Substitutions in a minibinder against a GreA/GreB family elongation factor

The target was a GreA/GreB family elongation factor from Novipirellula.

Target sequence: MPHRKPIITEHDQTELLQLIEDESVAVIADHRSVDTLKSRLRSAICLPDDRVPDTVIRLGCHVTLSDVTTGNIDMFTLVDPAQADIARGKLSVLSPLGTAILGRHLGQQVRVMIPSGCRTVTIEAIEYRCQQSATATGANTVASV

Starting binder sequence: SKERIYLLIKIFYHSKGLPAEDKEKFKKLADVLYKIYEKFEGEQSKSFNRIFLLFLREIFEKVAENPNFPLDEKELLKSFIEFKKEAEANQ

In silico complex, binder last:
Amino acid sequence: MPHRKPIITEHDQTELLQLIEDESVAVIADHRSVDTLKSRLRSAICLPDDRVPDTVIRLGCHVTLSDVTTGNIDMFTLVDPAQADIARGKLSVLSPLGTAILGRHLGQQVRVMIPSGCRTVTIEAIEYRCQQSATATGANTVASV
Amino acid sequence: SKERIYLLIKIFYHSKGLPAEDKEKFKKLADVLYKIYEKFEGEQSKSFNRIFLLFLREIFEKVAENPNFPLDEKELLKSFIEFKKEAEANQ
């Protein structure tokens, strides 16, 4: 069963707290999205990066969503606002959809509020490049290459 | 800087979830707003920058509400001067 509570990595929590505390962001960004992200960061379980399951959406994940109503499939990478570019498949974490899915689990259905009501999406796939830690490569492997 | 205004537009635009067809108008808006900001070189204190930031938010909201909102430099400059006077007159 997908976990209902959001899980946020320590790295993402640090980065996202700095984002929402920036004066320009606080003034410029849509207040609903900022408030949603603040609430998510306050209510989420924060874990060291290596303890967050790969079934949880974090910054940098390539995510596949399906719209429950239309069946449409969307694929994108969840990114910091500075890197956002919908045409290149880069969805801002500080967007209605981005704030709704951050920290959510594979298989979970997520509601996203829009003016005409809500849309429900299912998290169909999560892919990300989890580099092996330097410890695994440098500390555990004595063999030189 | 011009890159900072583009960043602020990205932040607003994506945080609001605006449709793709609005993107080009916001890019043009950034160019105009930067030209306005440049006209106040020498006045760019922390207080001035705060007022300019609040003006940007107001204009961004107007452009988001009305895709046909005019991007005339002279009219926006007049609007900013009026906005600045009002902000400075507050006690």

All structures and binding effects described here were predicted by computation, not measured.

1. I11A, in binder helix 1, left predicted binding essentially unchanged. The isoleucine had rested against target I28 and A29, whereas alanine only grazed A29. Binder L8 gained contact with target S24, while binder R4, L53 and R57 lost contacts with target S24, I28 and V27, respectively. The bulk of isoleucine seemed dispensable here. The starting design remained the template, the best design so far and the basis for the next variant.

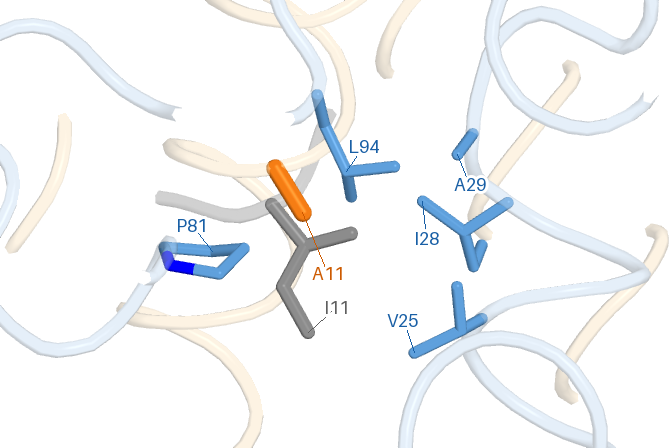
I11A near target I28, A29 and L94, with the old side chain in gray, the new one in orange and target residues in blue. These views use one predicted model apiece and draw its polar contacts as dashes; the description keeps to bonds found in a majority of the models.

2. I11A with R50L and L56R in helix 3 was strongly disfavored by the calculation. In the template, binder R50 formed a salt bridge with target E23, and binder L56 lightly touched target I28. The variant could not be placed reliably. Since I11A alone had been tolerated, the helix 3 substitutions probably contributed, by removing a charge pair or bringing a charge near a nonpolar side chain.

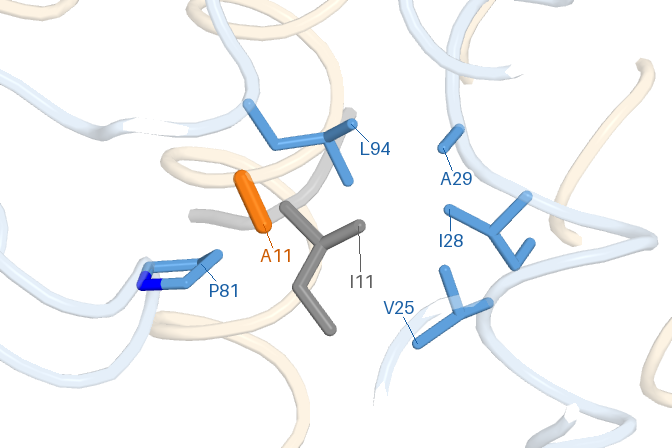
I11A laid onto the template's pose, near target V25, I28 and A29.

3. I11K was predicted to diminish binding sharply. Lysine lay against target V25 instead of I28 and A29, and binder K10 lost its hydrogen bonds to the backbone of target A82 and A84. A long, charged side chain probably fitted poorly in this largely nonpolar site, where it would have to shed water without a compensating salt bridge.

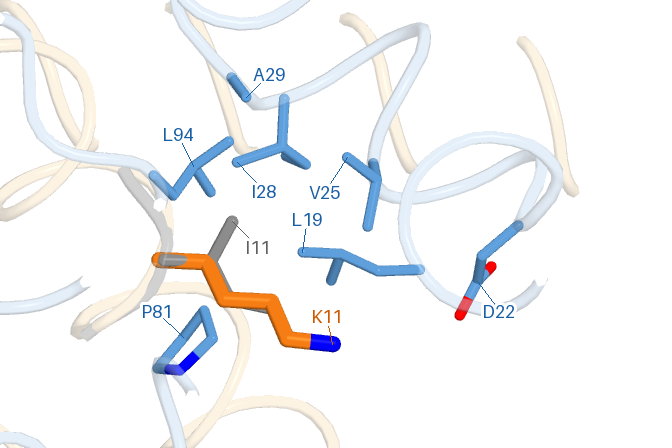
I11K among target V25, I28, A29, P81 and L94.

4. L7E, F12V and K16R, all in helix 1, were together expected to hurt binding greatly. Glutamate gave up the leucine's contact with target A82, valine still touched target I28, and arginine stayed against target D30 without the lysine's salt bridge. Binder K23 also came near the like-charged target R88, and binder F60 lost contact with target I28. Poorer packing and charge pairing may both have mattered, but no single substitution could be blamed.

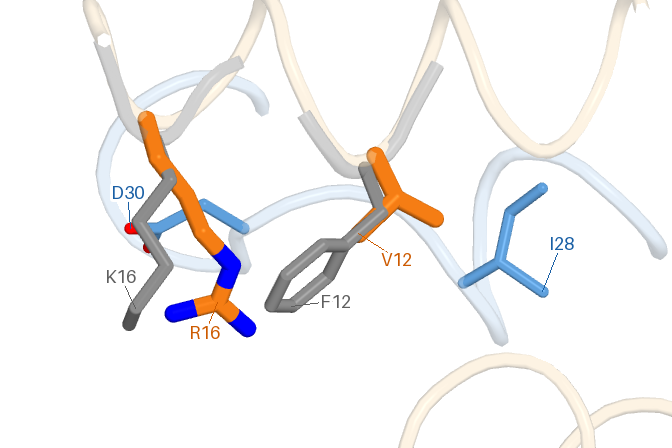
K16R and F12V beside target I28 and D30.

5. I11R was predicted to be highly deleterious. Arginine exchanged contacts with target I28 and A29 for packing against V25 and a hydrogen bond to S24. Binder L7 and K10 lost their contacts with target A82, and binder S15 parted from target L94. As with lysine, accommodating a long cation appeared to disturb neighboring interactions along the helix.

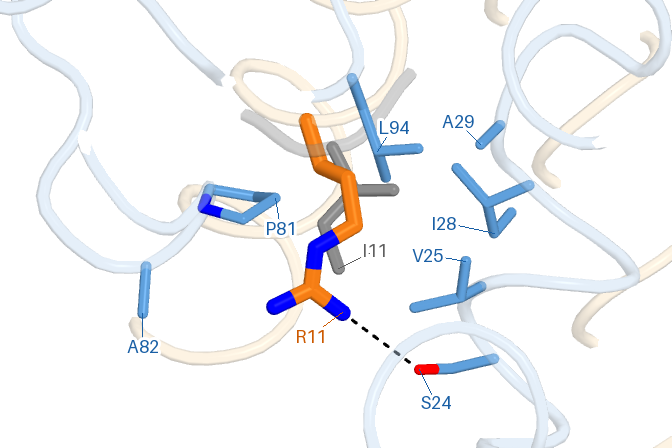
I11R with target S24, V25, I28, A29 and A82.

6. With I11T, G17V and R50H, predicted binding was greatly reduced. The substitutions altered the residue against target I28 and A29, a loop glycine that skimmed target P96, and the salt bridge partner of target E23. No dependable binding arrangement emerged, so the new contacts and the share of each substitution were unknown.

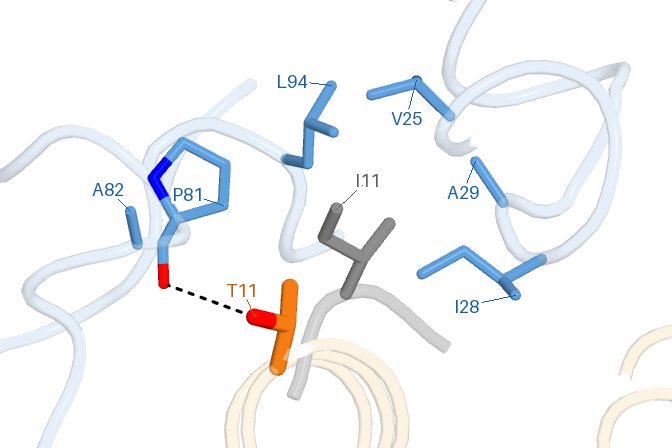
I11T near target I28, A29, P81 and L94.

7. L56Y, in helix 3, was strongly disfavored. Leucine had made only marginal contact with target I28, yet with tyrosine the binder's placement became uncertain. The larger ring may have crowded the interface or the binder's own helices, although the contacts did not establish a cause.

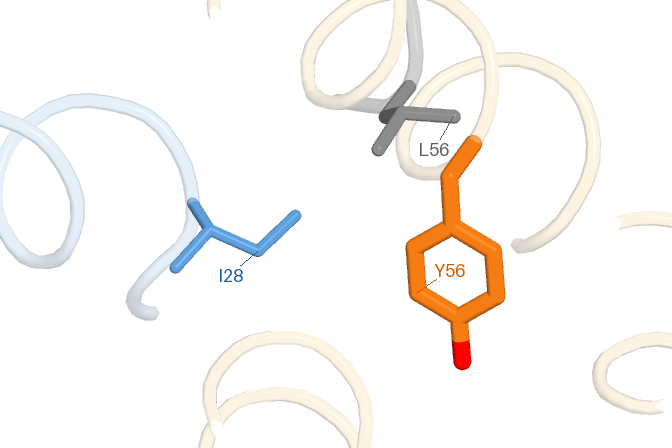
L56Y next to target I28.

8. L8K, in helix 1, was expected to hurt binding severely. Leucine had packed against target I28, and the lysine variant yielded no trustworthy complex. This single substitution suggested that position 8 needed a nonpolar side chain to help cover I28.

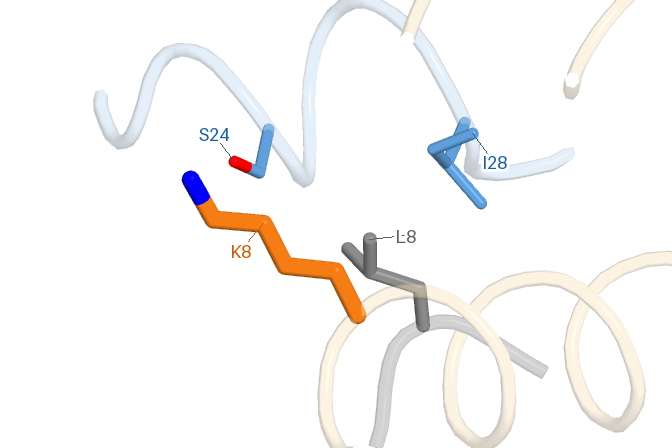
L8K superimposed on the template's pose, with target S24 and I28.

9. K23H in helix 2, with R57L and F60K in helix 3, was predicted to diminish binding greatly. Binder K23 had formed a salt bridge with target D85, binder R57 had lain against target V27 and I28, and binder F60 had also met I28. The variant had no well-defined position on the target. Losing the charge pair and placing lysine near I28 were plausible causes, but could not be separated from the effect of R57L.

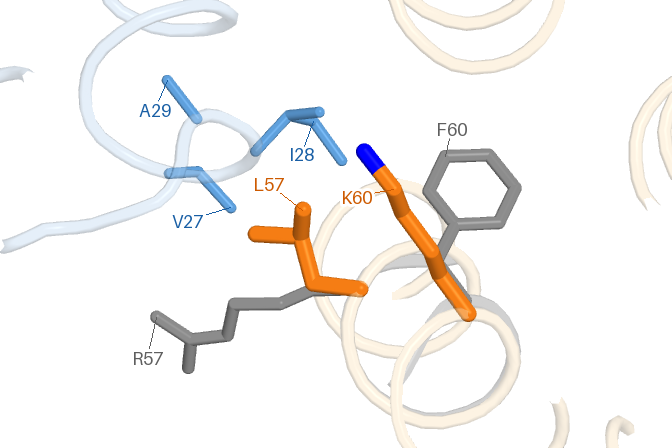
R57L and F60K laid onto the template's pose, beside target V27, I28 and A29.

10. The combination of L7F, F12R and G17H was heavily disfavored by the calculation. Binder F7 kept contact with target A82, binder R12 touched target I28 and hydrogen-bonded to its backbone, and binder H17 reached target P115. Further contacts appeared elsewhere, but binder L53 and F60 parted from target I28, and binder R57 from target V27. The added contacts apparently did not offset this disturbance or the charge introduced near I28.

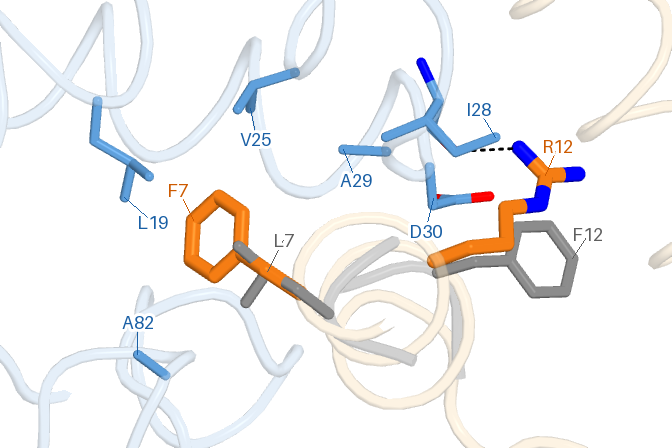
F12R and L7F with target V25, I28, A29 and A82.

11. I11N was predicted to be about neutral. In place of the isoleucine's packing against target I28 and A29, asparagine made glancing contacts with V25, A29, P81 and L94. Binder L8 gained contact with target S24, while losses included the hydrogen bond from binder K10 to target A82. A small, uncharged polar residue was thus tolerated, suggesting that length or charge had been the problem with lysine and arginine. The template stayed the same.

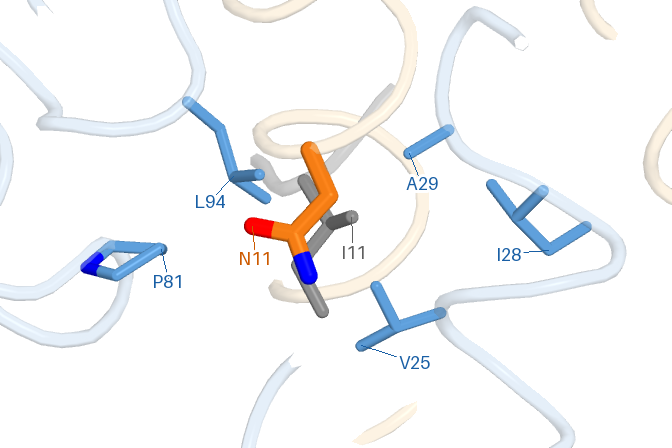
I11N among target V25, A29, P81 and L94.

12. F12W, in helix 1, was predicted to boost binding. Tryptophan packed against target I28 as phenylalanine had, and binder L8 gained contact with target S24, although binder E21 approached the like-charged target D85. The broader ring may have covered I28 more fully. The L8 contact was an insufficient explanation, having also appeared in neutral and deleterious variants. This variant became the template.

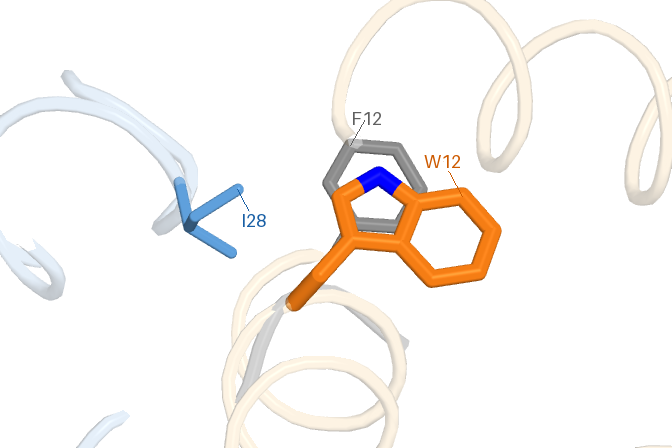
F12W beside target I28.

13. I36V, in helix 2, left predicted binding about the same. Neither isoleucine nor valine made a persistent contact with the target, consistent with a conservative change away from the interface. It was not carried forward.

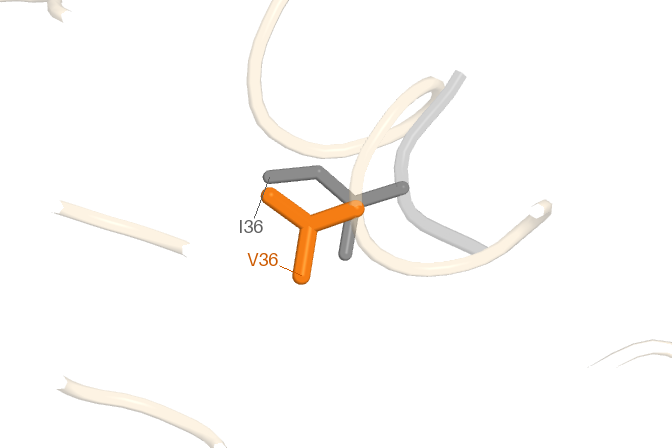
I36V, with no target residue close enough to be drawn.

14. W12F, D31E and L53Y were together favored by the calculation over the tryptophan template. The restored F12 still met target I28, and binder position 31, in helix 2, had no lasting target contact before or after. In helix 3, L53 had touched target S24 and I28, whereas Y53 lay across E23, S24 and V27. Binder L7 and I11 gained contact with target P81, and binder L54 with target V27. Tyrosine, with its broad ring and polar hydroxyl, plausibly suited this mixed surface, though it was not tested alone. The variant became the new template.

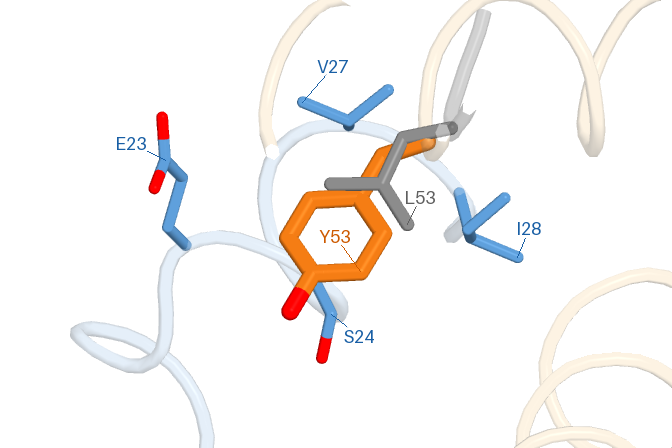
L53Y with target E23, S24, V27 and I28.

15. I11T sharply reduced predicted binding. In this template, isoleucine packed against target A29 and P81, whereas threonine only brushed P81. Binder L7 lost contact with target P81, and binder S15 lost its backbone hydrogen bond to target S33 and its packing against L94. Smaller size and polarity were not a full explanation, since the starting design had tolerated alanine and asparagine. The new template may have depended more on isoleucine, or threonine itself may have fitted poorly.

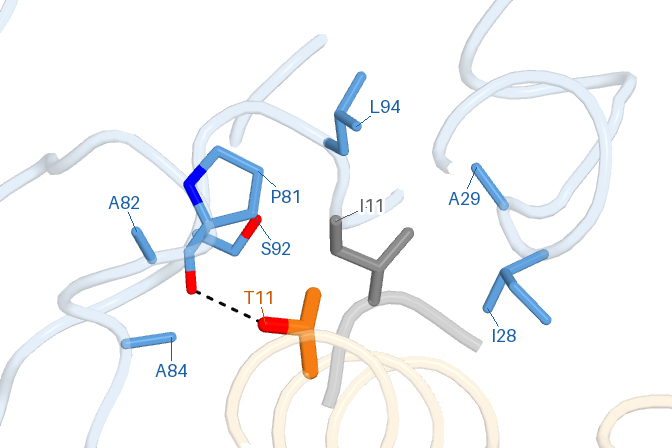
I11T near target A29, P81, A82 and L94.

16. F12I was predicted to be strongly deleterious. Isoleucine still touched target I28, but binder R50 and Y53 lost their interactions with target E23, and binder L7 left target P81. Binder R50 and R57 gained packing against target V27 and I28, respectively. Taken with the tryptophan result, this suggested that a flat aromatic ring seated the binder better than a branched aliphatic side chain.

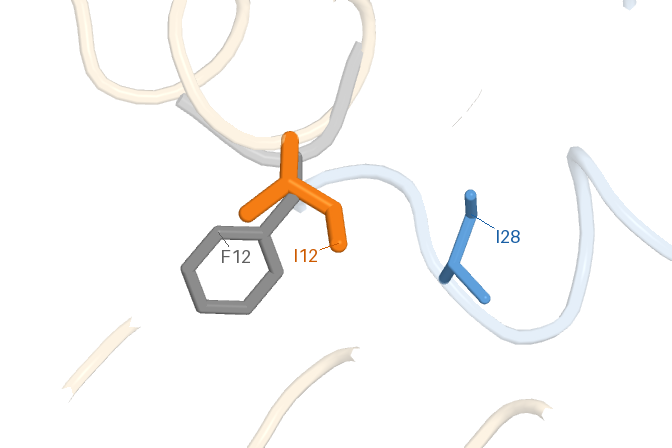
F12I next to target I28.

17. R4Q, early in helix 1, was expected neither to help nor to hurt appreciably. Arginine had formed a salt bridge with target D22 and a hydrogen bond to target S24, and glutamine maintained neither. These interactions probably added little, as is common where water competes for polar groups. The template kept R4.

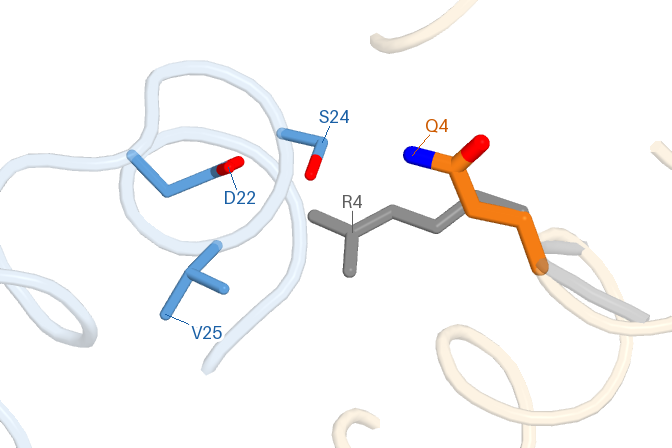
R4Q near target D22, S24 and V25.

18. L8P, K10Y and F12Y were jointly predicted to diminish binding greatly. Binder L8 had contacted target S24 and I28, binder K10 had hydrogen-bonded to the backbone of target A82 and A84, and binder F12 had met target I28. No reliable complex was obtained. Proline may have distorted helix 1, and tyrosine lacked the lysine's flexible reach and charged amino group, but the individual effects were unresolved.

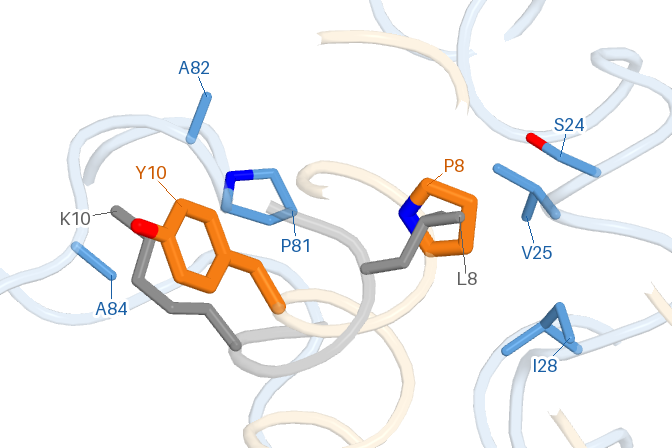
K10Y and L8P with target S24, I28, A82 and A84.

19. L7A, I11A and F60G were strongly disfavored as a set. They trimmed the side chains that had covered target P81, A82, A29 and I28, and the binder could no longer be positioned with confidence. The combined loss of nonpolar surface was a likely cause, and glycine may also have destabilized helix 3. The template was retained.

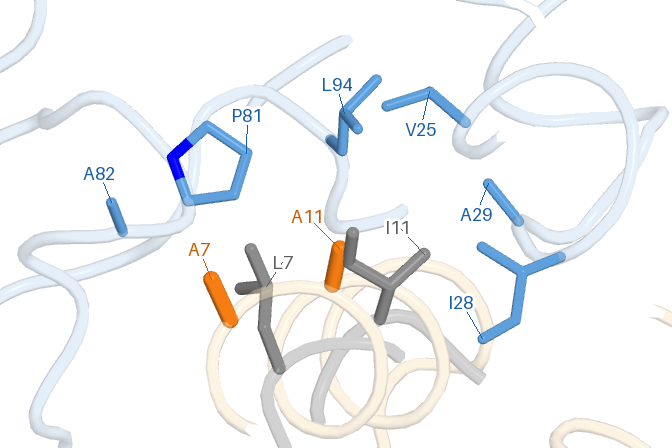
I11A and L7A near target A29, P81 and A82.

The best design overall was variant 14, whose predicted binding was greatly improved over the start. It carried D31E and L53Y, position 12 having returned to phenylalanine.

Final binder sequence: SKERIYLLIKIFYHSKGLPAEDKEKFKKLAEVLYKIYEKFEGEQSKSFNRIFYLFLREIFEKVAENPNFPLDEKELLKSFIEFKKEAEANQ

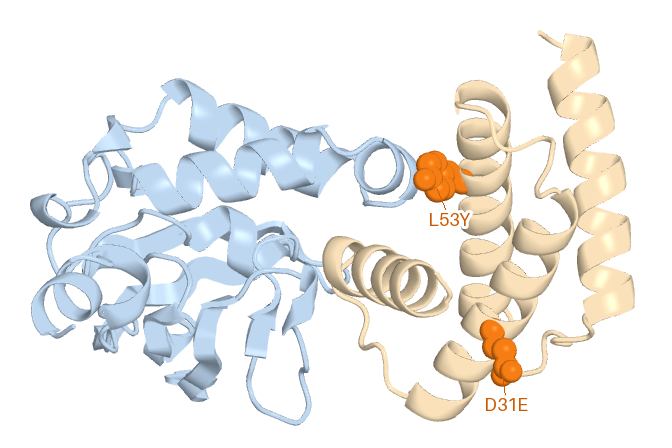
The whole final complex, with the target in pale blue, the binder in pale orange and the side chains that differ from the start as orange spheres.

Against this target, the predictions favored nonpolar cover for target I28, supplied by binder L8, F60 and an aromatic residue, phenylalanine or tryptophan, at position 12. Binder L7 and I11 extended that cover to target A29, P81 and A82. The favored design also placed binder Y53 across target E23, S24 and V27, with binder L54 and R57 against V27.

Polar contacts surrounded this packing in the confidently modelled final interface. Binder K16, K23 and R50 paired with target D30, D85 and E23, respectively. Binder K10, S15 and R57 hydrogen-bonded to the target backbone, and binder H14 rested against target A84, I86 and S92. None of these binder residues was substituted alone, so their individual value remained uncertain, and the salt bridge from binder R4 appeared dispensable.

The predictions disfavored lysine at binder position 8, lysine or arginine at 11, isoleucine at 12 and tyrosine at 56, as well as combinations that removed salt bridges or put proline or glycine into the contacting helices. Position 11 accepted alanine or asparagine in the starting design but not threonine in the final one, leaving isoleucine as the best-supported choice there.